# Mutating a minibinder against a bacteriophage protein

Target, a bacteriophage protein: MSQFIGTSMPRGFAGEITRGFFDFTTEVHKNNGTVTAFGVPVKLDGQTVAATTANTDAVYGFAVREYGQVDAAGVQKADILTVLRRGYMVVKTAGGTPALGGTVYLKTDGTITADKGTNTAIPGCTFMGAADASGLVEIAFNI

Starting binder: GWRDLVFKEGGRTKVSRIREENLKEFSREDLIRAFAVTLRYLDPRSREEFRRALEEMLREKDER

Predicted complex (target, then binder):
């Protein structure tokens, strides 16, 4: 059954690496306990990683989707996680209209948007196309 | 420093790595779970190489 006819195609799951045939770099890190979702930006917090909470945070990478055990709500509870440092991934935008080549911005609450406004560009990070109906979109990071 | 697992696939380079401090800190079970995240994105040959490299890394960890 074709479900991809329309103005956007489903993007899969937040945190999914999308171009497994291309170069990528992942790193295994300790979660300081604040990273509770996949496909979200993270920052360094000493020897751990943490969720971004402000547009002044330096994005270190993105949390990769784990297909193992999560709670019933799908919330990541692991003390250890995998971070994408280079590659392509599905993320969830918190607004705007992503388009191919568009800049990925970090909002004042640490979430991702296509809207420039007062948000901060994430260096080396661009959208690879339009978001689907759920706000999922592919990004390229440090390629 | 870092412990790197490097895979060459058709002219592409894929890396998964961990700081040595974290390698010491995490249990075998946690390390297997975390590195398995990357395994699903490798071709079959690289998956086998990954498993061997991971087993060696875990064996070295157990010997310390």
């Amino acid at each position: 059954m074709s479900q991809f006819i329309g103005t956007s195609m489903p993007r899969g799951f937040a945190g999914e690496i999308t171009r497994g045939f291309f170069d990528f770099t992942t790193e295994v890190h300790k979660n300081n306990g604040t990273v509770t979702a996949f496909g979200v930006p993270v920052k360094l917090d000493g020897q751990t990683v943490a969720a971004t909470t402000a547009n002044t945070d330096a994005v270190y990478g993105f949390a990769v989707r784990e297909y193992g055990q999560v709670d019933a709500a799908g919330v990541q509870k692991a003390d250890i996680l995998t971070v994408l440092r280079r590659g392509y991934m599905v993320v969830k935008t918190a607004g705007g209209t992503p388009a191919l080549g568009g800049t990925v911005y970090l909002k004042t609450d640490g979430t991702i948007t296509a809207d420039k406004g007062t948000n901060t560009a994430i260096p080396g990070c661009t959208f690879m196309g339009a978001a689907d109906a759920s706000g999922l979109v592919e990004i390229a990071f440090n390629i | 420093g870092w412990r790197d697992l490097v895979f060459k696939e058709g002219g592409r380079t894929k890396v998964s790595r961990i700081r040595e401090e974290n390698l010491k800190e995490f249990s075998r079970e946690d390390l297997i779970r975390a590195f398995a995240v990357t395994l699903r994105y490798l071709d079959p040959r690289s998956r086998e190489e990954f498993r061997r490299a991971l087993e060696e890394m875990l064996r070295e960890k157990d010997e310390r």

Every structure and outcome here is a computer prediction based on a modelled interface, and none has been measured.

## R17K

With R17K, in the binder's second strand, the prediction is essentially unchanged. R17 makes backbone hydrogen bonds with target T26 and V28, while its side chain lies against target E27 and forms a salt bridge to it. Lysine keeps the backbone bonds and the packing. It loses the salt bridge but also avoids a close approach to the like-charged target R85, so the two effects may cancel. The starting binder remains the working design.

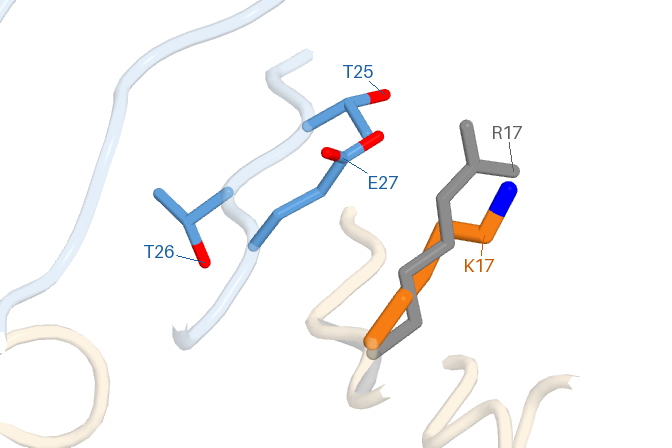
R17K near target T25, T26 and E27, with the old side chain in gray, the new one in orange and target residues in blue. These views use one predicted model apiece and draw its polar contacts as dashes; only those that persist from model to model count as bonds in the text.

## R17S

The R17S mutant is predicted to bind far worse. Serine preserves the backbone bonds but loses both the salt bridge and the packing with target E27, and binder V15 no longer rests on target T25. Since lysine manages without the salt bridge, the likelier cost is the loss of a long side chain covering E27. Arginine stays.

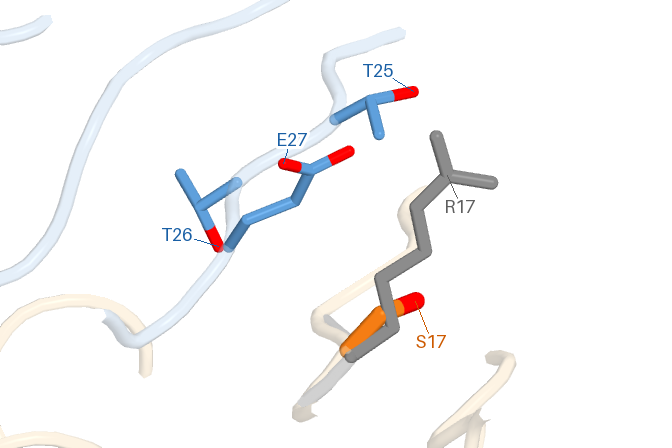
R17S beside target T25, T26 and E27.

## F35Y

F35Y, in the binder's second helix, is predicted to be tolerated, without benefit. Either ring sits against target V28, and the added hydroxyl finds no partner on the target. Elsewhere, binder Y41 gains contacts with target E16, V64 and R65, while binder T13 and K14 lose contacts with target F24, and binder E25 loses its packing with target K30. These shifts may balance, and F35 is retained.

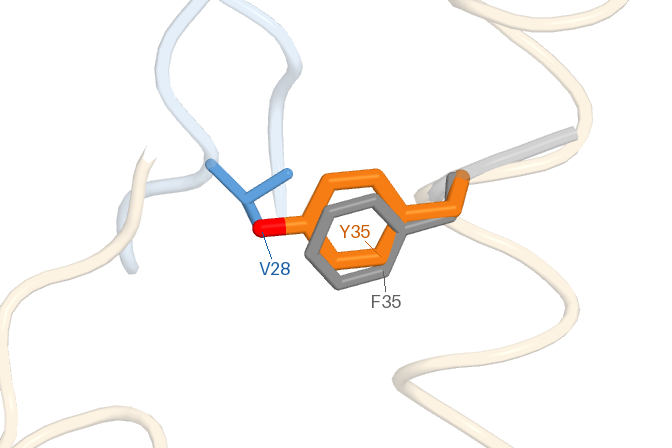
F35Y next to target V28.

## V37F

The modelled interface deteriorates with V37F, also in the second helix. Valine fits against target V64, E66 and T82. The larger ring leaves E66 and reaches target I17 and T26, and the hydrogen bond from binder T38 to T26 disappears. Phenylalanine may be intruding on its neighbor's polar contact, at a cost that its extra hydrophobic surface does not repay. The mutation is dropped.

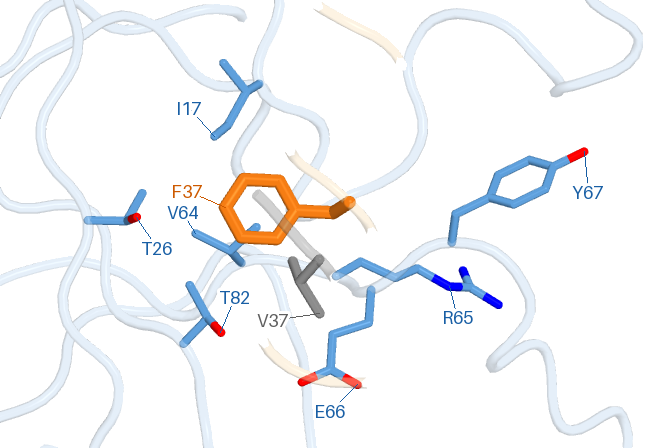
V37F among target I17, T26, V64, E66 and T82.

## A34V

A34V, one helical turn earlier, comes out behind in the prediction. Both alanine and valine touch target V28 and I80 and make a backbone hydrogen bond to target T82, so the contacts alone do not explain the result. Valine's branched side chain may crowd the site, and it is also generally less favorable in a helix. Alanine is kept.

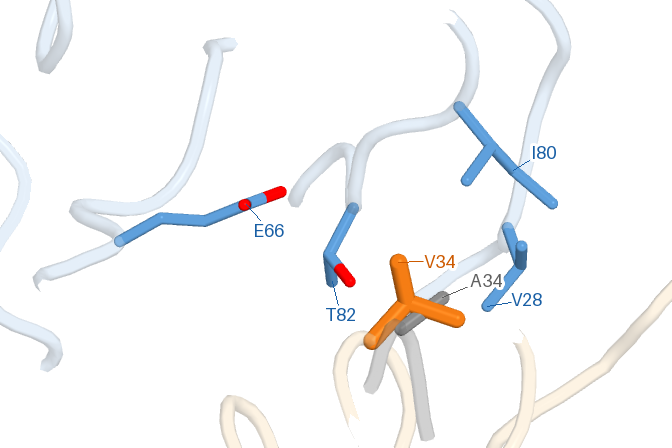
A34V with target V28, E66, I80 and T82.

## K14W + L31W

Together, K14W + L31W are predicted to be severely damaging. In the second strand, W14 still touches target F24 but lacks lysine's hydrogen bond to the backbone of target G20. In the second helix, L31 only grazes target I80, whereas W31 presses against both V28 and I80.

Meanwhile, binder T13 and V15 lose their backbone bonds to target F24, and binder R12 leaves target F22. The added bulk plausibly disturbs the pairing between binder and target strands, though neither tryptophan can be blamed individually. Both are discarded.

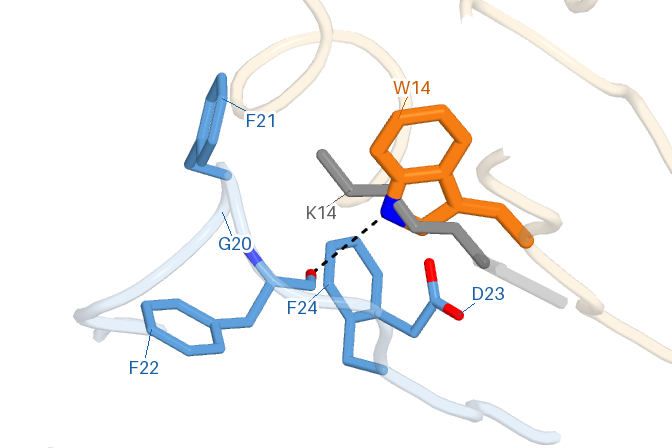
K14W alongside the target stretch from G20 to F24.

## R17M + R40Q

The double mutant R17M + R40Q is predicted to bind worse. Methionine keeps the backbone bonds and lies against target E27, but has no charge for a salt bridge. In the second helix, Q40 touches target Y67 much as arginine does. Binder W2, R19 and Y41 gain some packing, yet binder T13, K14 and V15 all lose contacts with target F24. Weaker strand pairing may again be responsible, but the two mutations cannot be separated. Neither is adopted.

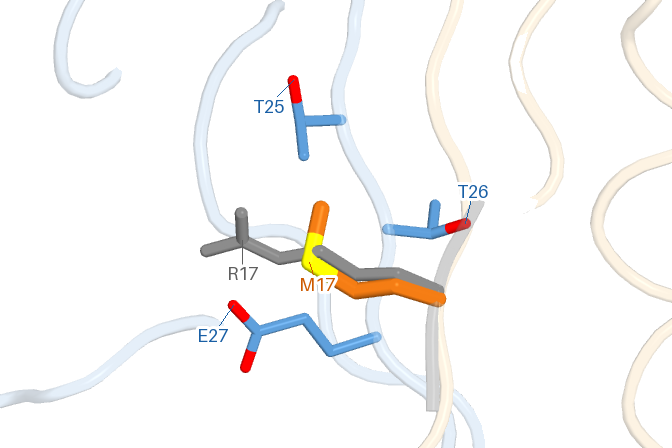
R17M near target T25, T26 and E27.

## N22T

With N22T, in the binder's first helix, the modelled interface improves. Asparagine makes only glancing contact with target V28, H29, K30 and Q47, and threonine merely brushes K30 and I80. No new interaction accounts for the gain, which could reflect a subtle change in how this helix sits. N22T enters the working design.

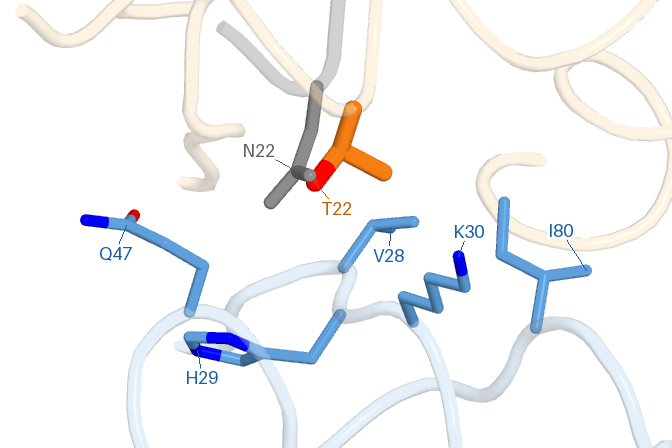
N22T with target V28, H29, K30, Q47 and I80.

## F35Y in the N22T background

Applied to the new working design, F35Y comes out behind in the prediction. Both rings again rest on target V28, and the contacts offer no reason for the decline. A mutation that is neutral in one sequence need not be neutral in a close relative. F35 stays.

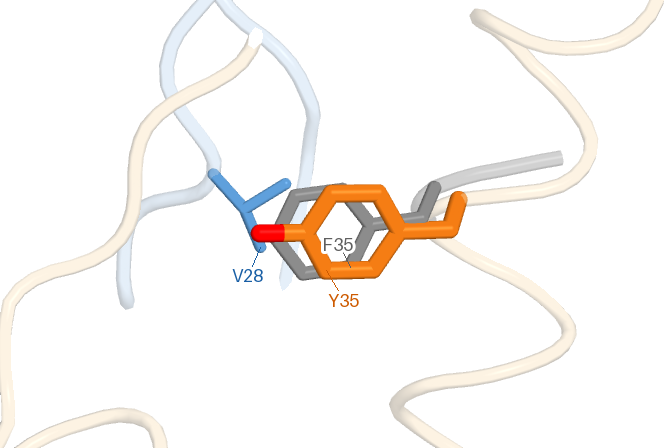
F35Y beside target V28.

## K14V + V15T

The second-strand pair K14V + V15T is predicted to be advantageous. V14 keeps contact with target F24, giving up lysine's hydrogen bond to target G20 and its packing with D23. T15 retains valine's contacts with target T25 and T26 and restores a backbone bond to F24 that the working design lacks. Binder R12 also settles against target G20 and F21 and takes over the hydrogen bonding to G20.

Valine and threonine both branch at the beta carbon and favor extended strands, so together they may steady the pairing. Their separate contributions are unknown, and both are carried forward.

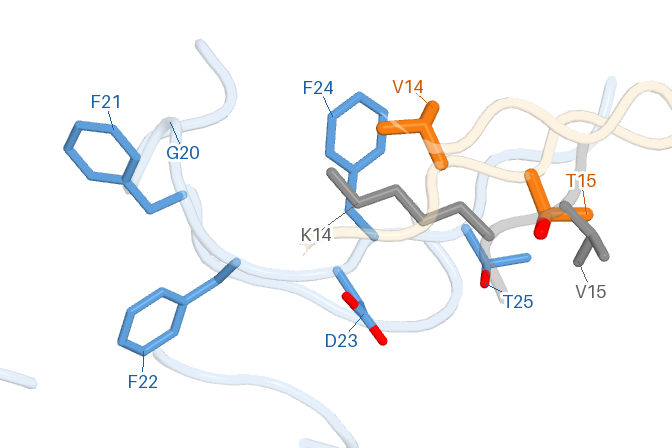
K14V + V15T along target residues G20 to T25.

## R12S + T13S

Predicted binding worsens with R12S + T13S, earlier in the same strand. R12 lies along the target loop from G20 to D23 and hydrogen-bonds to the backbone of G20. S12 bonds to the backbone of target F21 instead and packs only against F22. S13 preserves threonine's backbone bonds to target D23 and F24, so the visible loss is at position 12. The pair is set aside.

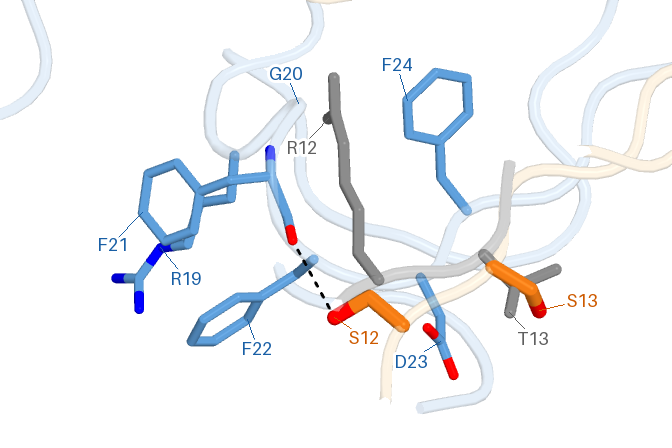
R12S + T13S beside target residues R19 to F24.

## R12S

On its own, R12S is also predicted to be damaging. Serine again bonds to target F21 and touches F22, leaving much of the loop uncovered. This mutation is therefore enough to cause a decline without T13S, probably because a short side chain cannot replace arginine's broad contact. R12 is retained.

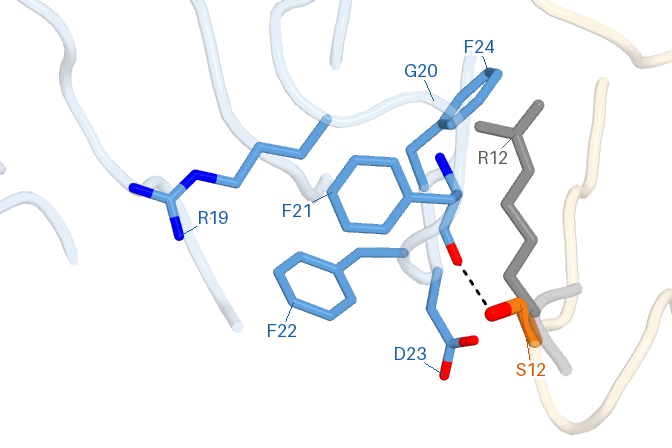
R12S near target G20, F21, F22 and D23.

## Y41T

The Y41T mutant, altered at the end of the second helix, falls behind in the prediction. Tyrosine lies against target I17 and F24 and hydrogen-bonds to the backbone of I17. Threonine keeps only the F24 contact. It too carries a hydroxyl, but apparently lacks the reach and hydrophobic surface that the ring provides. Tyrosine stays.

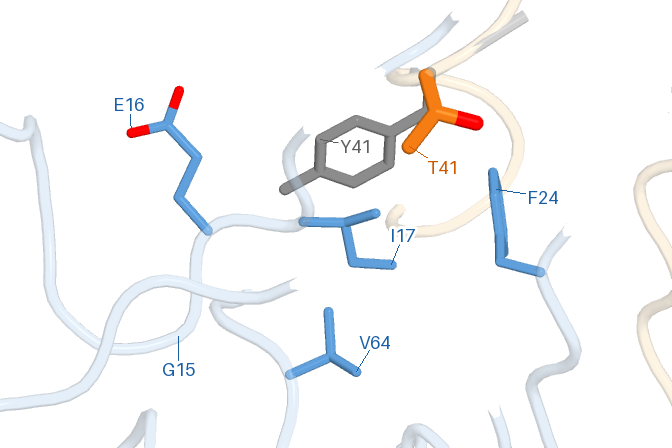
Y41T among target G15, E16, I17, F24 and V64.

## R17N + I18Y

The modelled interface deteriorates sharply with R17N + I18Y in the second strand. N17 maintains the backbone bonds and the contact with target E27. Isoleucine at position 18 packs against target V28, but tyrosine scarcely reaches it, and binder A34 loses its V28 contact too. A new salt bridge between binder R33 and target E66 does not compensate. Disrupted hydrophobic packing around V28 is a reasonable explanation, although shortening residue 17 may contribute. Neither mutation is kept.

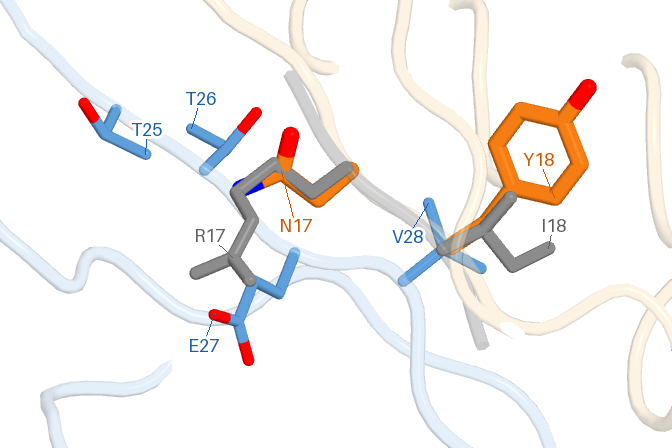
R17N + I18Y along target T25, T26, E27 and V28.

## I18R + R19S

I18R + R19S, further along that strand, comes out far behind in the prediction. In the working design, I18 rests on target V28 and binder R19 lightly touches target Q47. The mutant cannot be placed reliably on the target, so its contacts are unknown. Putting a charge into a hydrophobic contact could be costly, but this is conjecture, and R19S may also matter. The working design is unchanged.

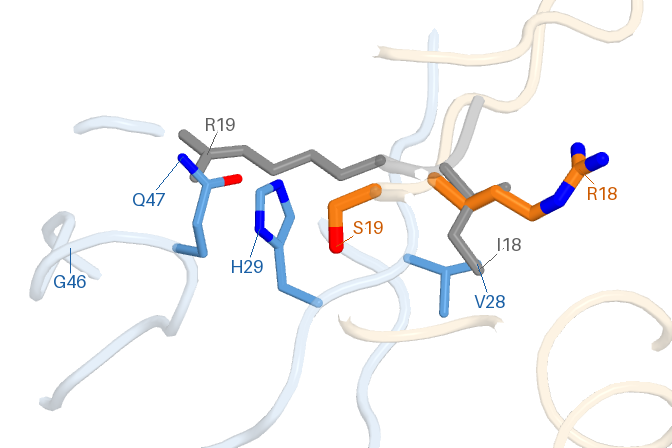
I18R + R19S with target V28, H29, G46 and Q47.

## F7V

The F7V mutant, changed in the binder's first strand, is predicted to bind better. Neither side chain makes a lasting contact with the target, so the effect is presumably indirect, perhaps arising from valine's preference for strands. Binder R19 gains packing with target Q47, and binder Y41 with target E16 and V64. In exchange, Y41 loses its hydrogen bond to target I17, and binder R12 and T15 lose packing with target G20 and T25, respectively. These mixed shifts give no clear explanation. F7V joins the working design.

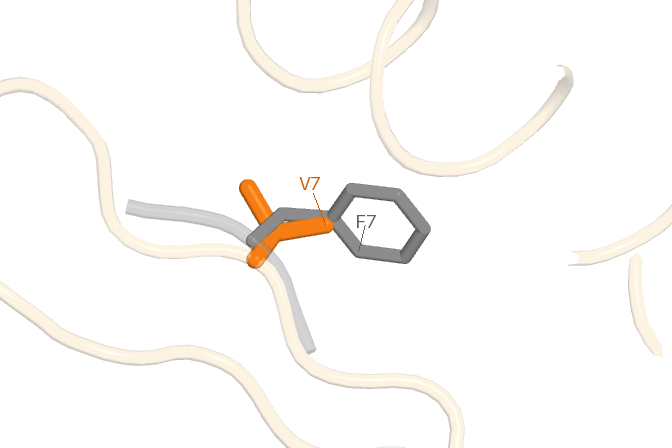
F7V, with no target residue close enough to be drawn.

## A34L

A34L, in the second helix, is predicted to be highly damaging. Leucine still touches target V28 but loses alanine's packing with I80 and its backbone bond to T82. The binder shifts on the target, and even the distant binder R12 loses contacts with target G20, F21 and F22. Binder T15 and R33 gain contacts, but binder R17 moves near the positive target R85. Taken with A34V, this suggests that the helix sits too close to the target to accommodate a larger residue here. Alanine remains.

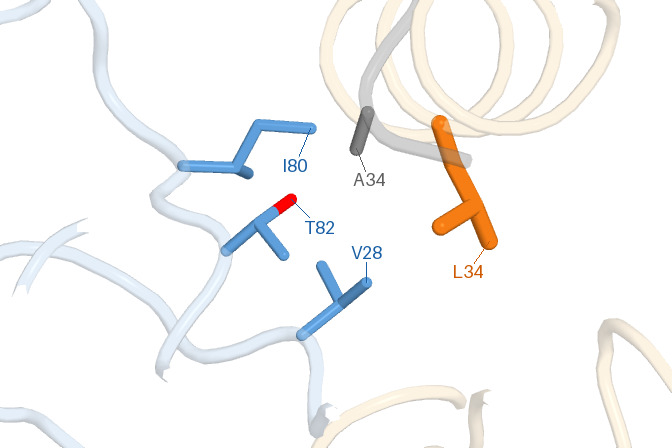
A34L next to target V28, I80 and T82.

## F7V + K14V + V15T + N22T

The best design overall carries F7V + K14V + V15T + N22T. It is predicted to bind far better than the starting binder, and its interface is modelled with confidence.

Final sequence: GWRDLVVKEGGRTVTSRIREETLKEFSREDLIRAFAVTLRYLDPRSREEFRRALEEMLREKDER

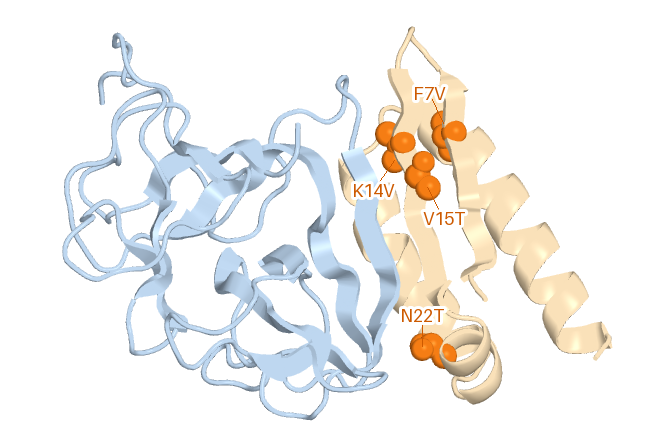
The final complex, with the target in pale blue, the binder in pale orange and the side chains changed by F7V + K14V + V15T + N22T as orange spheres.

## What this target wants from a binder

The predictions favor a binder strand whose backbone, at positions 13, 15 and 17, pairs with target F24, T26 and V28. The strand-forming combination of V14 and T15 suits this arrangement. Long side chains are preferred on either side: arginine at 12 to cover the target loop from G20 to D23, and arginine or lysine at 17 to lie over target E27.

Alongside the strand, the models favor closely fitted hydrophobic packing. Binder I18, A34 and F35 gather around target V28, with position 34 best left as alanine. Valine is preferred to phenylalanine at 37, against target V64 and T82, while position 41 benefits from tyrosine's reach toward target I17. Binder V7 and T22 show that positions with little or no target contact can also improve the prediction.

The changes to avoid are serine at 12 or 17, threonine at 41 and added bulk at 34 or 37. Tyrosine at 35 is neutral at best. Tryptophans at 14 and 31, and tyrosine or arginine at 18, are also disfavored, although that evidence comes only from double mutants.